Scientist: A phenylalanine on a target helix, surrounded by a largely hydrophobic surface, marks this site. The target is a Crp/Fnr family transcriptional regulator from Bacillales, and the binder is a 64-residue minibinder with three helices.

Target sequence: MKKETVLSYLKQYSLSTMFPERVQQAMQLETYTGGSLLFSQGEKSDTLYLLVEGKLKVSRLSPEGKRLILAFKSPFDFVGDIEYIRKSTLINTVEAVSTTTVIRIPYEALENNMTNNTKWLQFLLETITHKFELKSHAMNFSLLYAVDVRVASYLLAMTPDDTALDSTLLVDMADLIGTSYRHLNRVLKKFEEQGWILKKRGKITIINRDSMLKQFGNNIYE

Starting binder: MPKDTLLTYPEFLEILIAEAKEMPKPFRAFSFFLSMKLFRKNYSLKEKITYGQYEEIVDKVFNF

This is the structural model for those sequences.
Amino acid sequence: MKKETVLSYLKQYSLSTMFPERVQQAMQLETYTGGSLLFSQGEKSDTLYLLVEGKLKVSRLSPEGKRLILAFKSPFDFVGDIEYIRKSTLINTVEAVSTTTVIRIPYEALENNMTNNTKWLQFLLETITHKFELKSHAMNFSLLYAVDVRVASYLLAMTPDDTALDSTLLVDMADLIGTSYRHLNRVLKKFEEQGWILKKRGKITIINRDSMLKQFGNNIYE
Amino acid sequence: MPKDTLLTYPEFLEILIAEAKEMPKPFRAFSFFLSMKLFRKNYSLKEKITYGQYEEIVDKVFNF
Repeated sequence: MKKETVLSYLKQYSLSTMFPERVQQAMQLETYTGGSLLFSQGEKSDTLYLLVEGKLKVSRLSPEGKRLILAFKSPFDFVGDIEYIRKSTLINTVEAVSTTTVIRIPYEALENNMTNNTKWLQFLLETITHKFELKSHAMNFSLLYAVDVRVASYLLAMTPDDTALDSTLLVDMADLIGTSYRHLNRVLKKFEEQGWILKKRGKITIINRDSMLKQFGNNIYE
Repeated sequence: MPKDTLLTYPEFLEILIAEAKEMPKPFRAFSFFLSMKLFRKNYSLKEKITYGQYEEIVDKVFNF
């Protein structure tokens, strides 16, 4: 199966010139089956992983004992980069979702060879700031788009040909829109009173799509 | 599964909704709606897309 090398993956992601040969020689290609743990929350690590194939799940055990999924990672991405920079224990648990291939890079190799490498430092900065920007947008999403805009956007996306939507899934709908079931129903009732949708026999149908589009001109997916 | 599997729009939505629900609650709406925006930017609702094309969309949204 595998005749891919560390170098072949580095070339694939335009990283072959970033790492001197000495660092590349310290890199190891590793494959994990689905369910395997790469990192365990709270433990010490001396390794950075570069995800080159497959998918990782990032999770954290809350103080209340609930496991929270924080992210899924796809190629190309790092795990362990924050802990390397901050010199900390592992913040989260990282698990392979499916058969996953990573490049293991010892922190020592990075520390000994890369601390004065401007390309590497800028690459890390761009990676981490992109992650921060994305999380910032996600956390502020509800402030940017009002609930009625999100409800309209959902209905428009789910019924492109004015087909009926099964209203028995309203709890799931409220969850995806990011609102309470009670608030969702209030907005739907308002839309029905405006003549934009019809609720009948457990189905929701858009009956005046043009009016909804005019009212919500700054909809999320347009 | 196979990257060349063809998905209709309803099949795309089903998979997307299932994956968005795996996200922490603060990220579910963002993940769903940004994925929809990227789909609409790149594809017609009437055309089928490959599972590989689905993965390209969601990898930009779910990988943070």

How do they meet?

Colleague: All structures and binding effects here are computed, and only experiments could confirm them. That phenylalanine is the target's F141, covered by A29, F30 and F33 of binder helix 2. From helix 1, L13 and I17 rest on the target's M158, while the binder's K21 and R28 form salt bridges with target D172 and D175, respectively.

Scientist: What comes of changing the binder's F to Y at position 30, K to R at 37 and F to Y at 62?

Colleague: Predicted affinity is essentially unchanged, so the start remains the running best. Y30 keeps the target's H137, A138 and F141 but loses L134. R37 trades target Y221 for hydrogen bonds to the backbone of I220 and E222, and position 62 gives up a faint contact with target F72. Gains and losses may cancel.

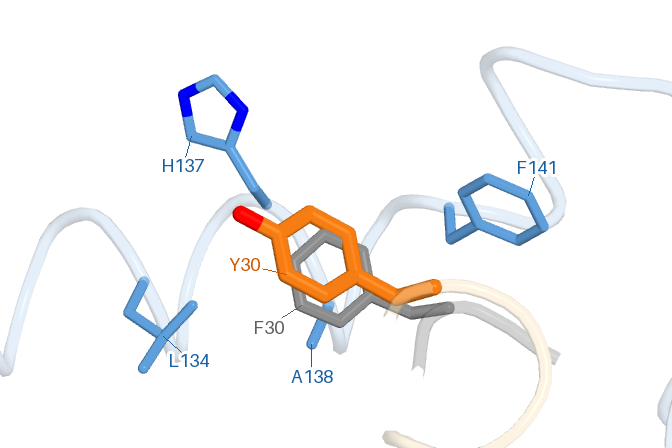
F to Y at position 30, with the old side chain gray, the new one orange, and target L134, H137, A138 and F141 blue. Only one of the repeated predictions is pictured each time, with dashes for its possible hydrogen bonds; the text goes by what most predictions agree on, which may be fewer bonds.

Scientist: And E to Q at position 22, P to E at 26 and F to Y at 30?

Colleague: That step is strongly disfavored by the calculation. Beforehand, E22 lies against target F72, P26 grazes A138 and F30 sits beside F141. The variant cannot be placed reliably, so no new contacts explain the result, and no single substitution can be blamed.

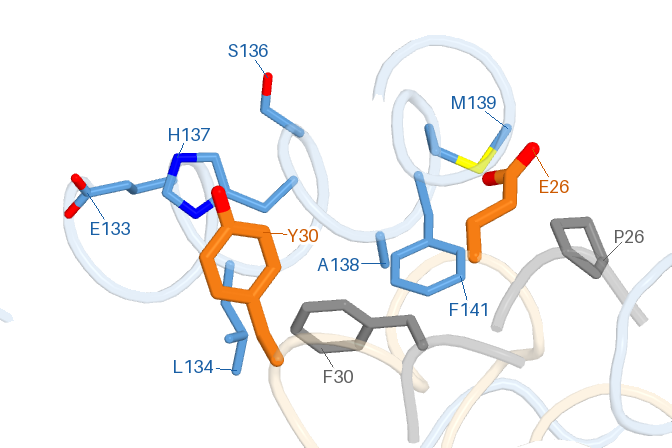
F to Y at position 30 and P to E at 26, overlaid on the earlier pose, near target L134, H137, A138 and F141.

Scientist: What about L to W at position 45?

Colleague: Predicted affinity increases, making this the running best. In this binder loop, leucine touches only the target's P160, whereas tryptophan spans P160 and D161. Aromatic rings often stack well on proline, so the broader face plausibly helps.

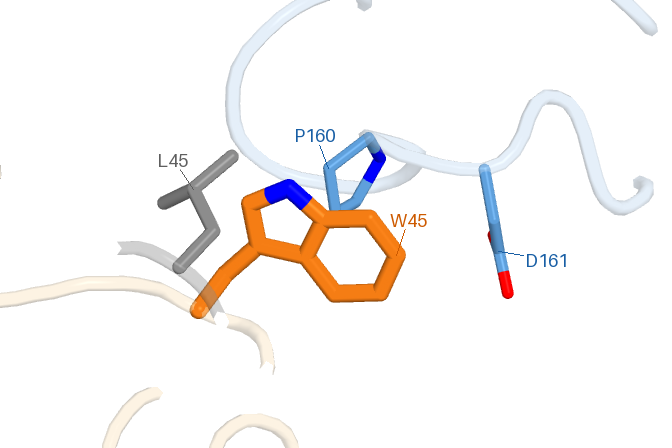
L to W at position 45, beside target P160 and D161.

Scientist: With W45 in place, what does F to L at position 30 do?

Colleague: It outperforms the running best in silico and is carried forward. Leucine meets the same target residues, H137, A138 and F141, but the binder shifts and its F33 now reaches target Y145 and V149. The smaller side chain may let helix 2 settle more snugly.

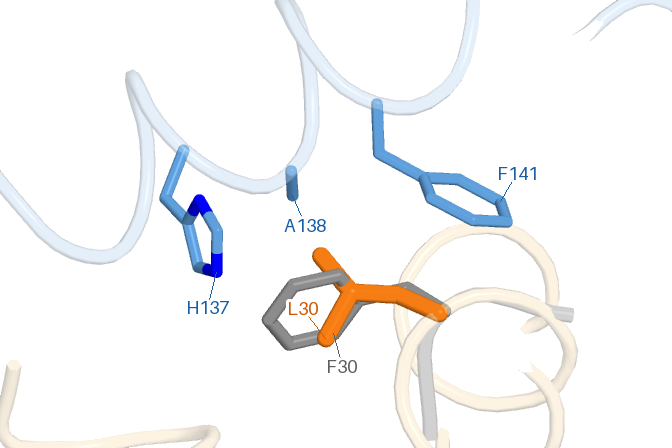
F to L at position 30, with target H137, A138 and F141.

Scientist: How does E to V at position 22 fare?

Colleague: Predicted affinity decreases sharply. The glutamate has no stable partner, while valine lies against target F72. However, the binder moves, its F33 leaving target Y145 and V149 and its L34 leaving F141. The new contact seems to come at the expense of helix 2.

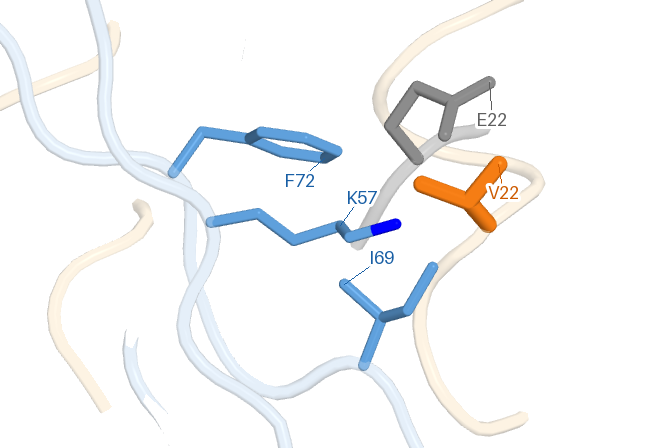
E to V at position 22, with target K57, I69 and F72.

Scientist: And I to M at position 17?

Colleague: It underperforms badly in silico. Isoleucine bridges the target's M158 and L176 from helix 1, but methionine keeps only M158. The binder's K37 and R40 also lose hydrogen bonds. A branched, less flexible side chain probably braces this patch better.

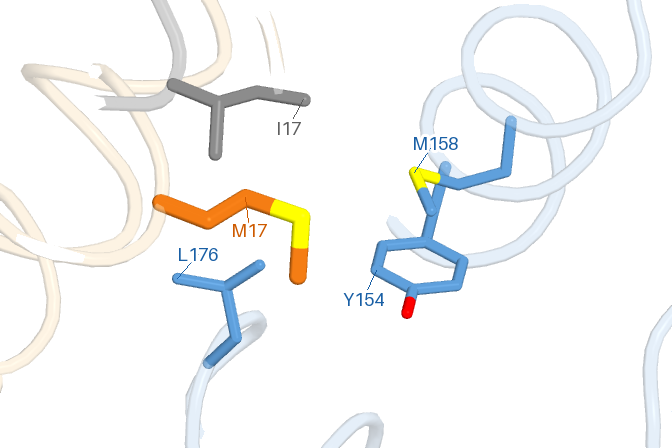
I to M at position 17, with target Y154, M158 and L176.

Scientist: What happens with W to F at position 45?

Colleague: The calculation strongly disfavors it. Phenylalanine still touches target P160 and D161, yet the binder repositions, separating its L30 from target H137 and its F33 from Y145 and V149. Apparently an aromatic ring is not enough, and tryptophan's size or shape matters.

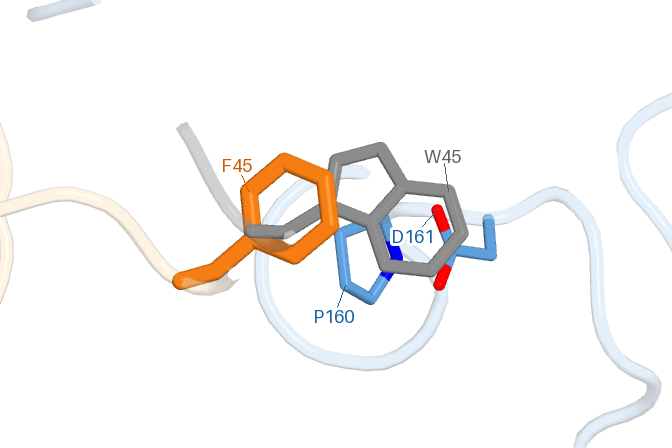
W to F at position 45, beside target P160 and D161.

Scientist: What about R to Q at position 28?

Colleague: Predicted affinity holds about level, and the running best stays. Glutamine loses the salt bridge to target D175 and only brushes it and L176. The binder's K25 takes over that bridge, which may compensate.

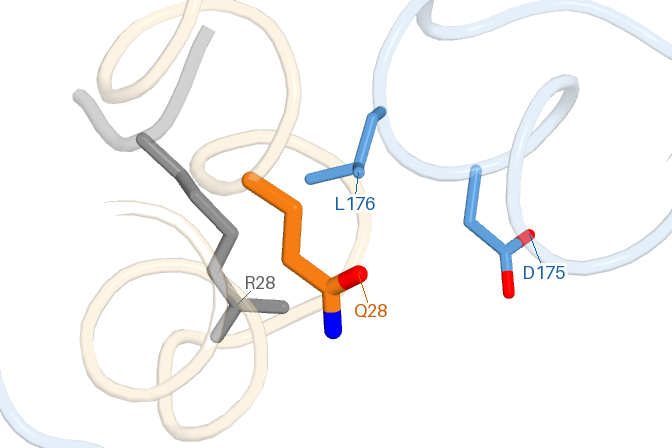
R to Q at position 28, with target D175 and L176.

Scientist: Suppose a step combines E to W at position 19, M to I at 23 and N to L at 63?

Colleague: Predicted affinity decreases steeply. Positions 19 and 23 have no lasting target contact before or after, and 63 exchanges a glancing touch on target H130 for one on L134. The binder shifts and loses contacts with target H137 and E133, but the local changes do not explain why.

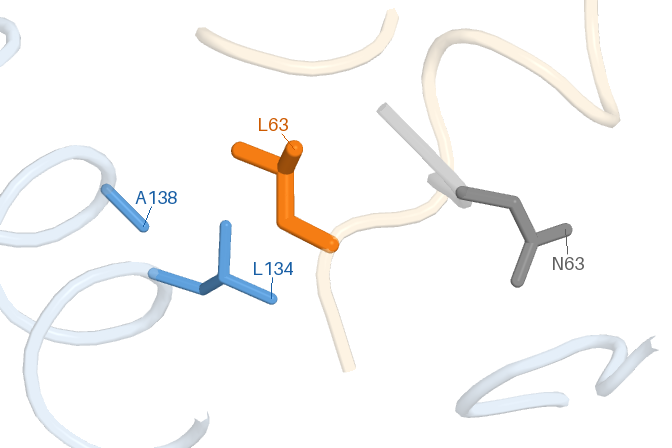
N to L at position 63, with the old binder overlaid on the new pose, near target L134 and A138.

Scientist: And L to Y at position 30, W to K at 45 and V to L at 61?

Colleague: This combination underperforms by a wide margin in silico. Y30 keeps leucine's partners. K45 retains target P160 but loses D161 and sits near the target's R209, another positive charge. Position 61 loses its backbone hydrogen bond to target H137, and the pose changes. Repulsion or added bulk could contribute, but their effects cannot be separated.

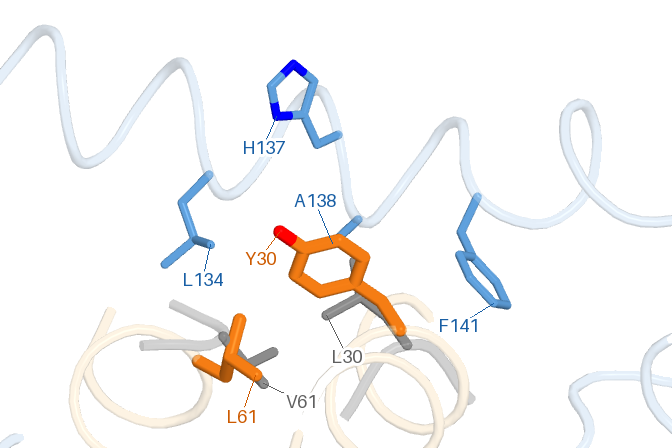
L to Y at position 30 and V to L at 61, with target L134, H137, A138 and F141.

Scientist: What comes of P to K at position 10, E to V at 22 and P to E at 26?

Colleague: The step is favored by the calculation, and all three substitutions enter the running best. None of the old residues holds a steady target contact. K10 makes none either, V22 just grazes target F72, and E26 forms a salt bridge with target K135. That pairing is a plausible benefit, but the credit belongs to the set: V22 alone is disfavored, as is E26 in the earlier combination.

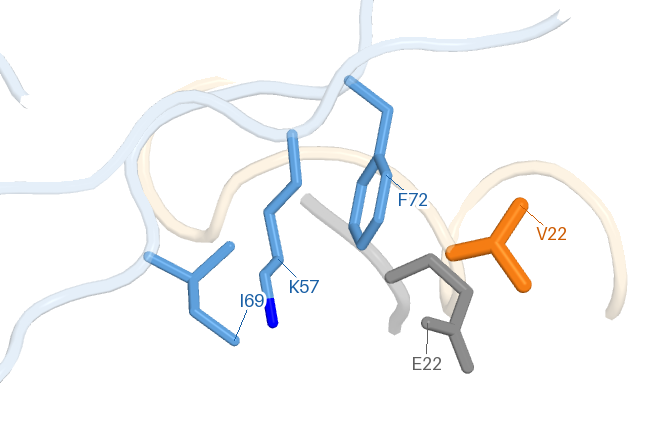
E to V at position 22, near target K57, I69 and F72.

Scientist: From there, what does L to S at position 13 do?

Colleague: Predicted affinity decreases greatly. Serine still touches target M158, but a small polar group is probably a poor substitute for leucine against methionine. The binder's F33 also slips off target Y145 and V149.

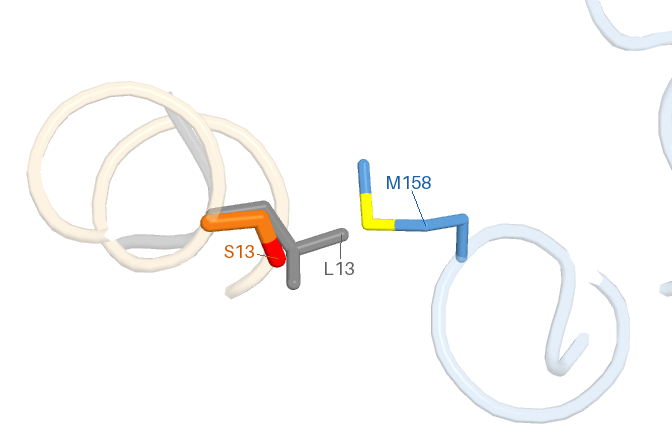
L to S at position 13, with the old binder overlaid on the new pose, beside target M158.

Scientist: How about R to E at position 28?

Colleague: It performs about equally in silico, so R28 stays. Glutamate replaces the salt bridge with a like charge beside target D175, but the binder's K25 again pairs with that aspartate. This backup may explain why both substitutions here are tolerated.

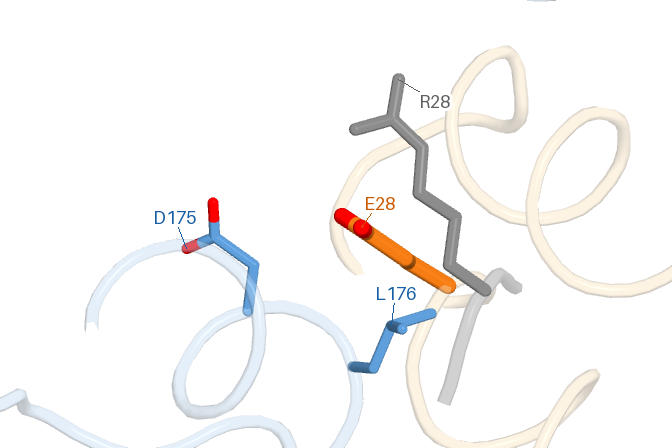
R to E at position 28, with target D175 and L176.

Scientist: And V to S at position 61?

Colleague: It is disfavored by the calculation. Valine only skims target H137, and serine has no persistent partner, so the contacts explain little. Serine might support binder helix 3 less well.

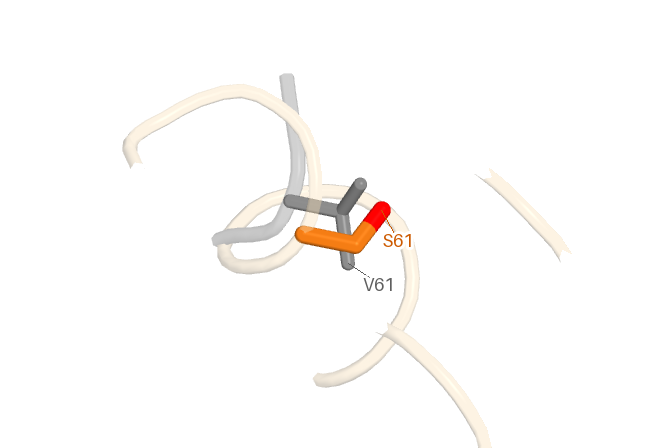
V to S at position 61, with the old binder overlaid on the new pose and no target residue close enough to draw.

Scientist: What follows from K to L at position 37?

Colleague: It underperforms severely in silico. Lysine donates hydrogen bonds to the target backbone at N219 and E222. Leucine rests on target I220 instead, and the binder's R40 loses its bond to the backbone of target S153. This spot appears to need a long, positive hydrogen-bond donor, consistent with arginine's tolerance in the first step.

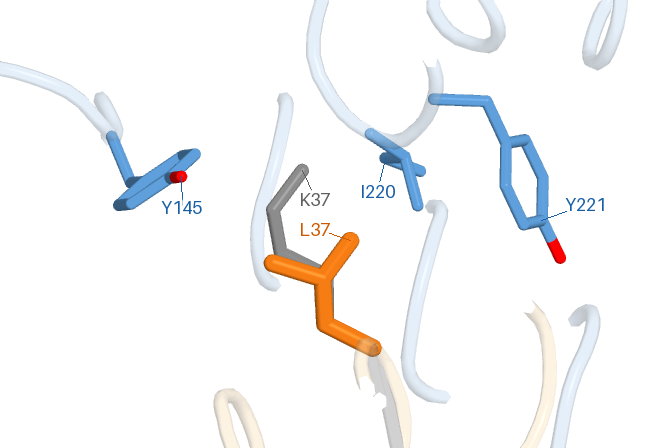
K to L at position 37, with the old binder overlaid on the new pose, near target Y145, I220 and Y221.

Scientist: What about F to S at position 27, F to D at 33 and L to S at 34?

Colleague: The calculation heavily disfavors them and yields no dependable pose. In the running best, F27 covers target A138, F33 lies among F141, Y145, V149, R150 and S153, and L34 meets F141 and Y145. Making all three polar probably strips helix 2 of its hydrophobic face, though their separate shares are unknown.

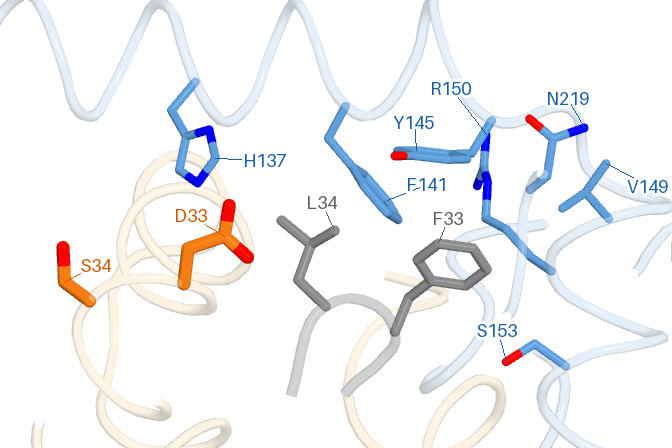
F to D at position 33 and L to S at 34, overlaid on the earlier pose, near target F141, Y145, V149, R150 and S153.

Scientist: Which design ranks highest overall?

Colleague: The one carrying P to K at position 10, E to V at 22, P to E at 26, F to L at 30 and L to W at 45. It far outperforms the start in silico, and its interface is predicted with confidence.

Its sequence: MPKDTLLTYKEFLEILIAEAKVMPKEFRALSFFLSMKLFRKNYSWKEKITYGQYEEIVDKVFNF

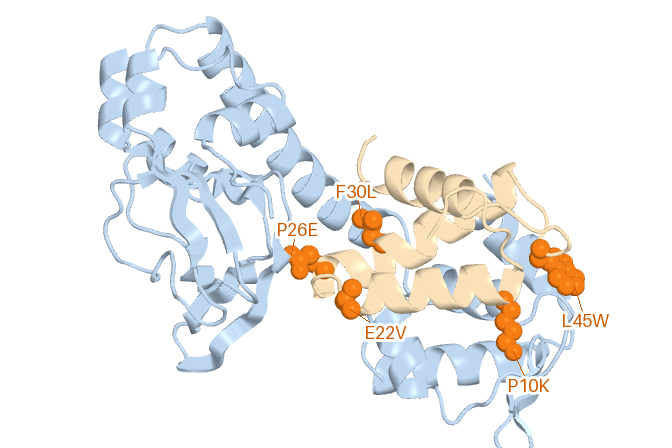
The whole final complex, with the target pale blue, the binder pale orange and side chains that differ from the start as orange spheres.

Scientist: So what does this target want from a binder?

Colleague: The predictions favor a hydrophobic helix face over the target's F141, built from binder F27, A29, L30, F33 and L34, with leucine preferred to phenylalanine at 30. They favor branched hydrophobic residues at binder positions 13 and 17 against target M158, and tryptophan at 45 over target P160 and D161.

Around that core, they favor a positive donor at binder position 37 for the backbone at the target's C-terminal end. The best design also pairs its K21 with target D172 and its E26 with target K135, though neither bridge is tested alone. Position 28 is permissive, at least with the binder's K25 nearby.

The calculations argue against a polar helix 2 face, serine at 13 or 61, methionine at 17, leucine at 37, smaller residues at 45, and valine at 22 by itself. Several disfavored variants pull the binder's F33 away from target Y145 and V149, so any new contact should be weighed against what it displaces.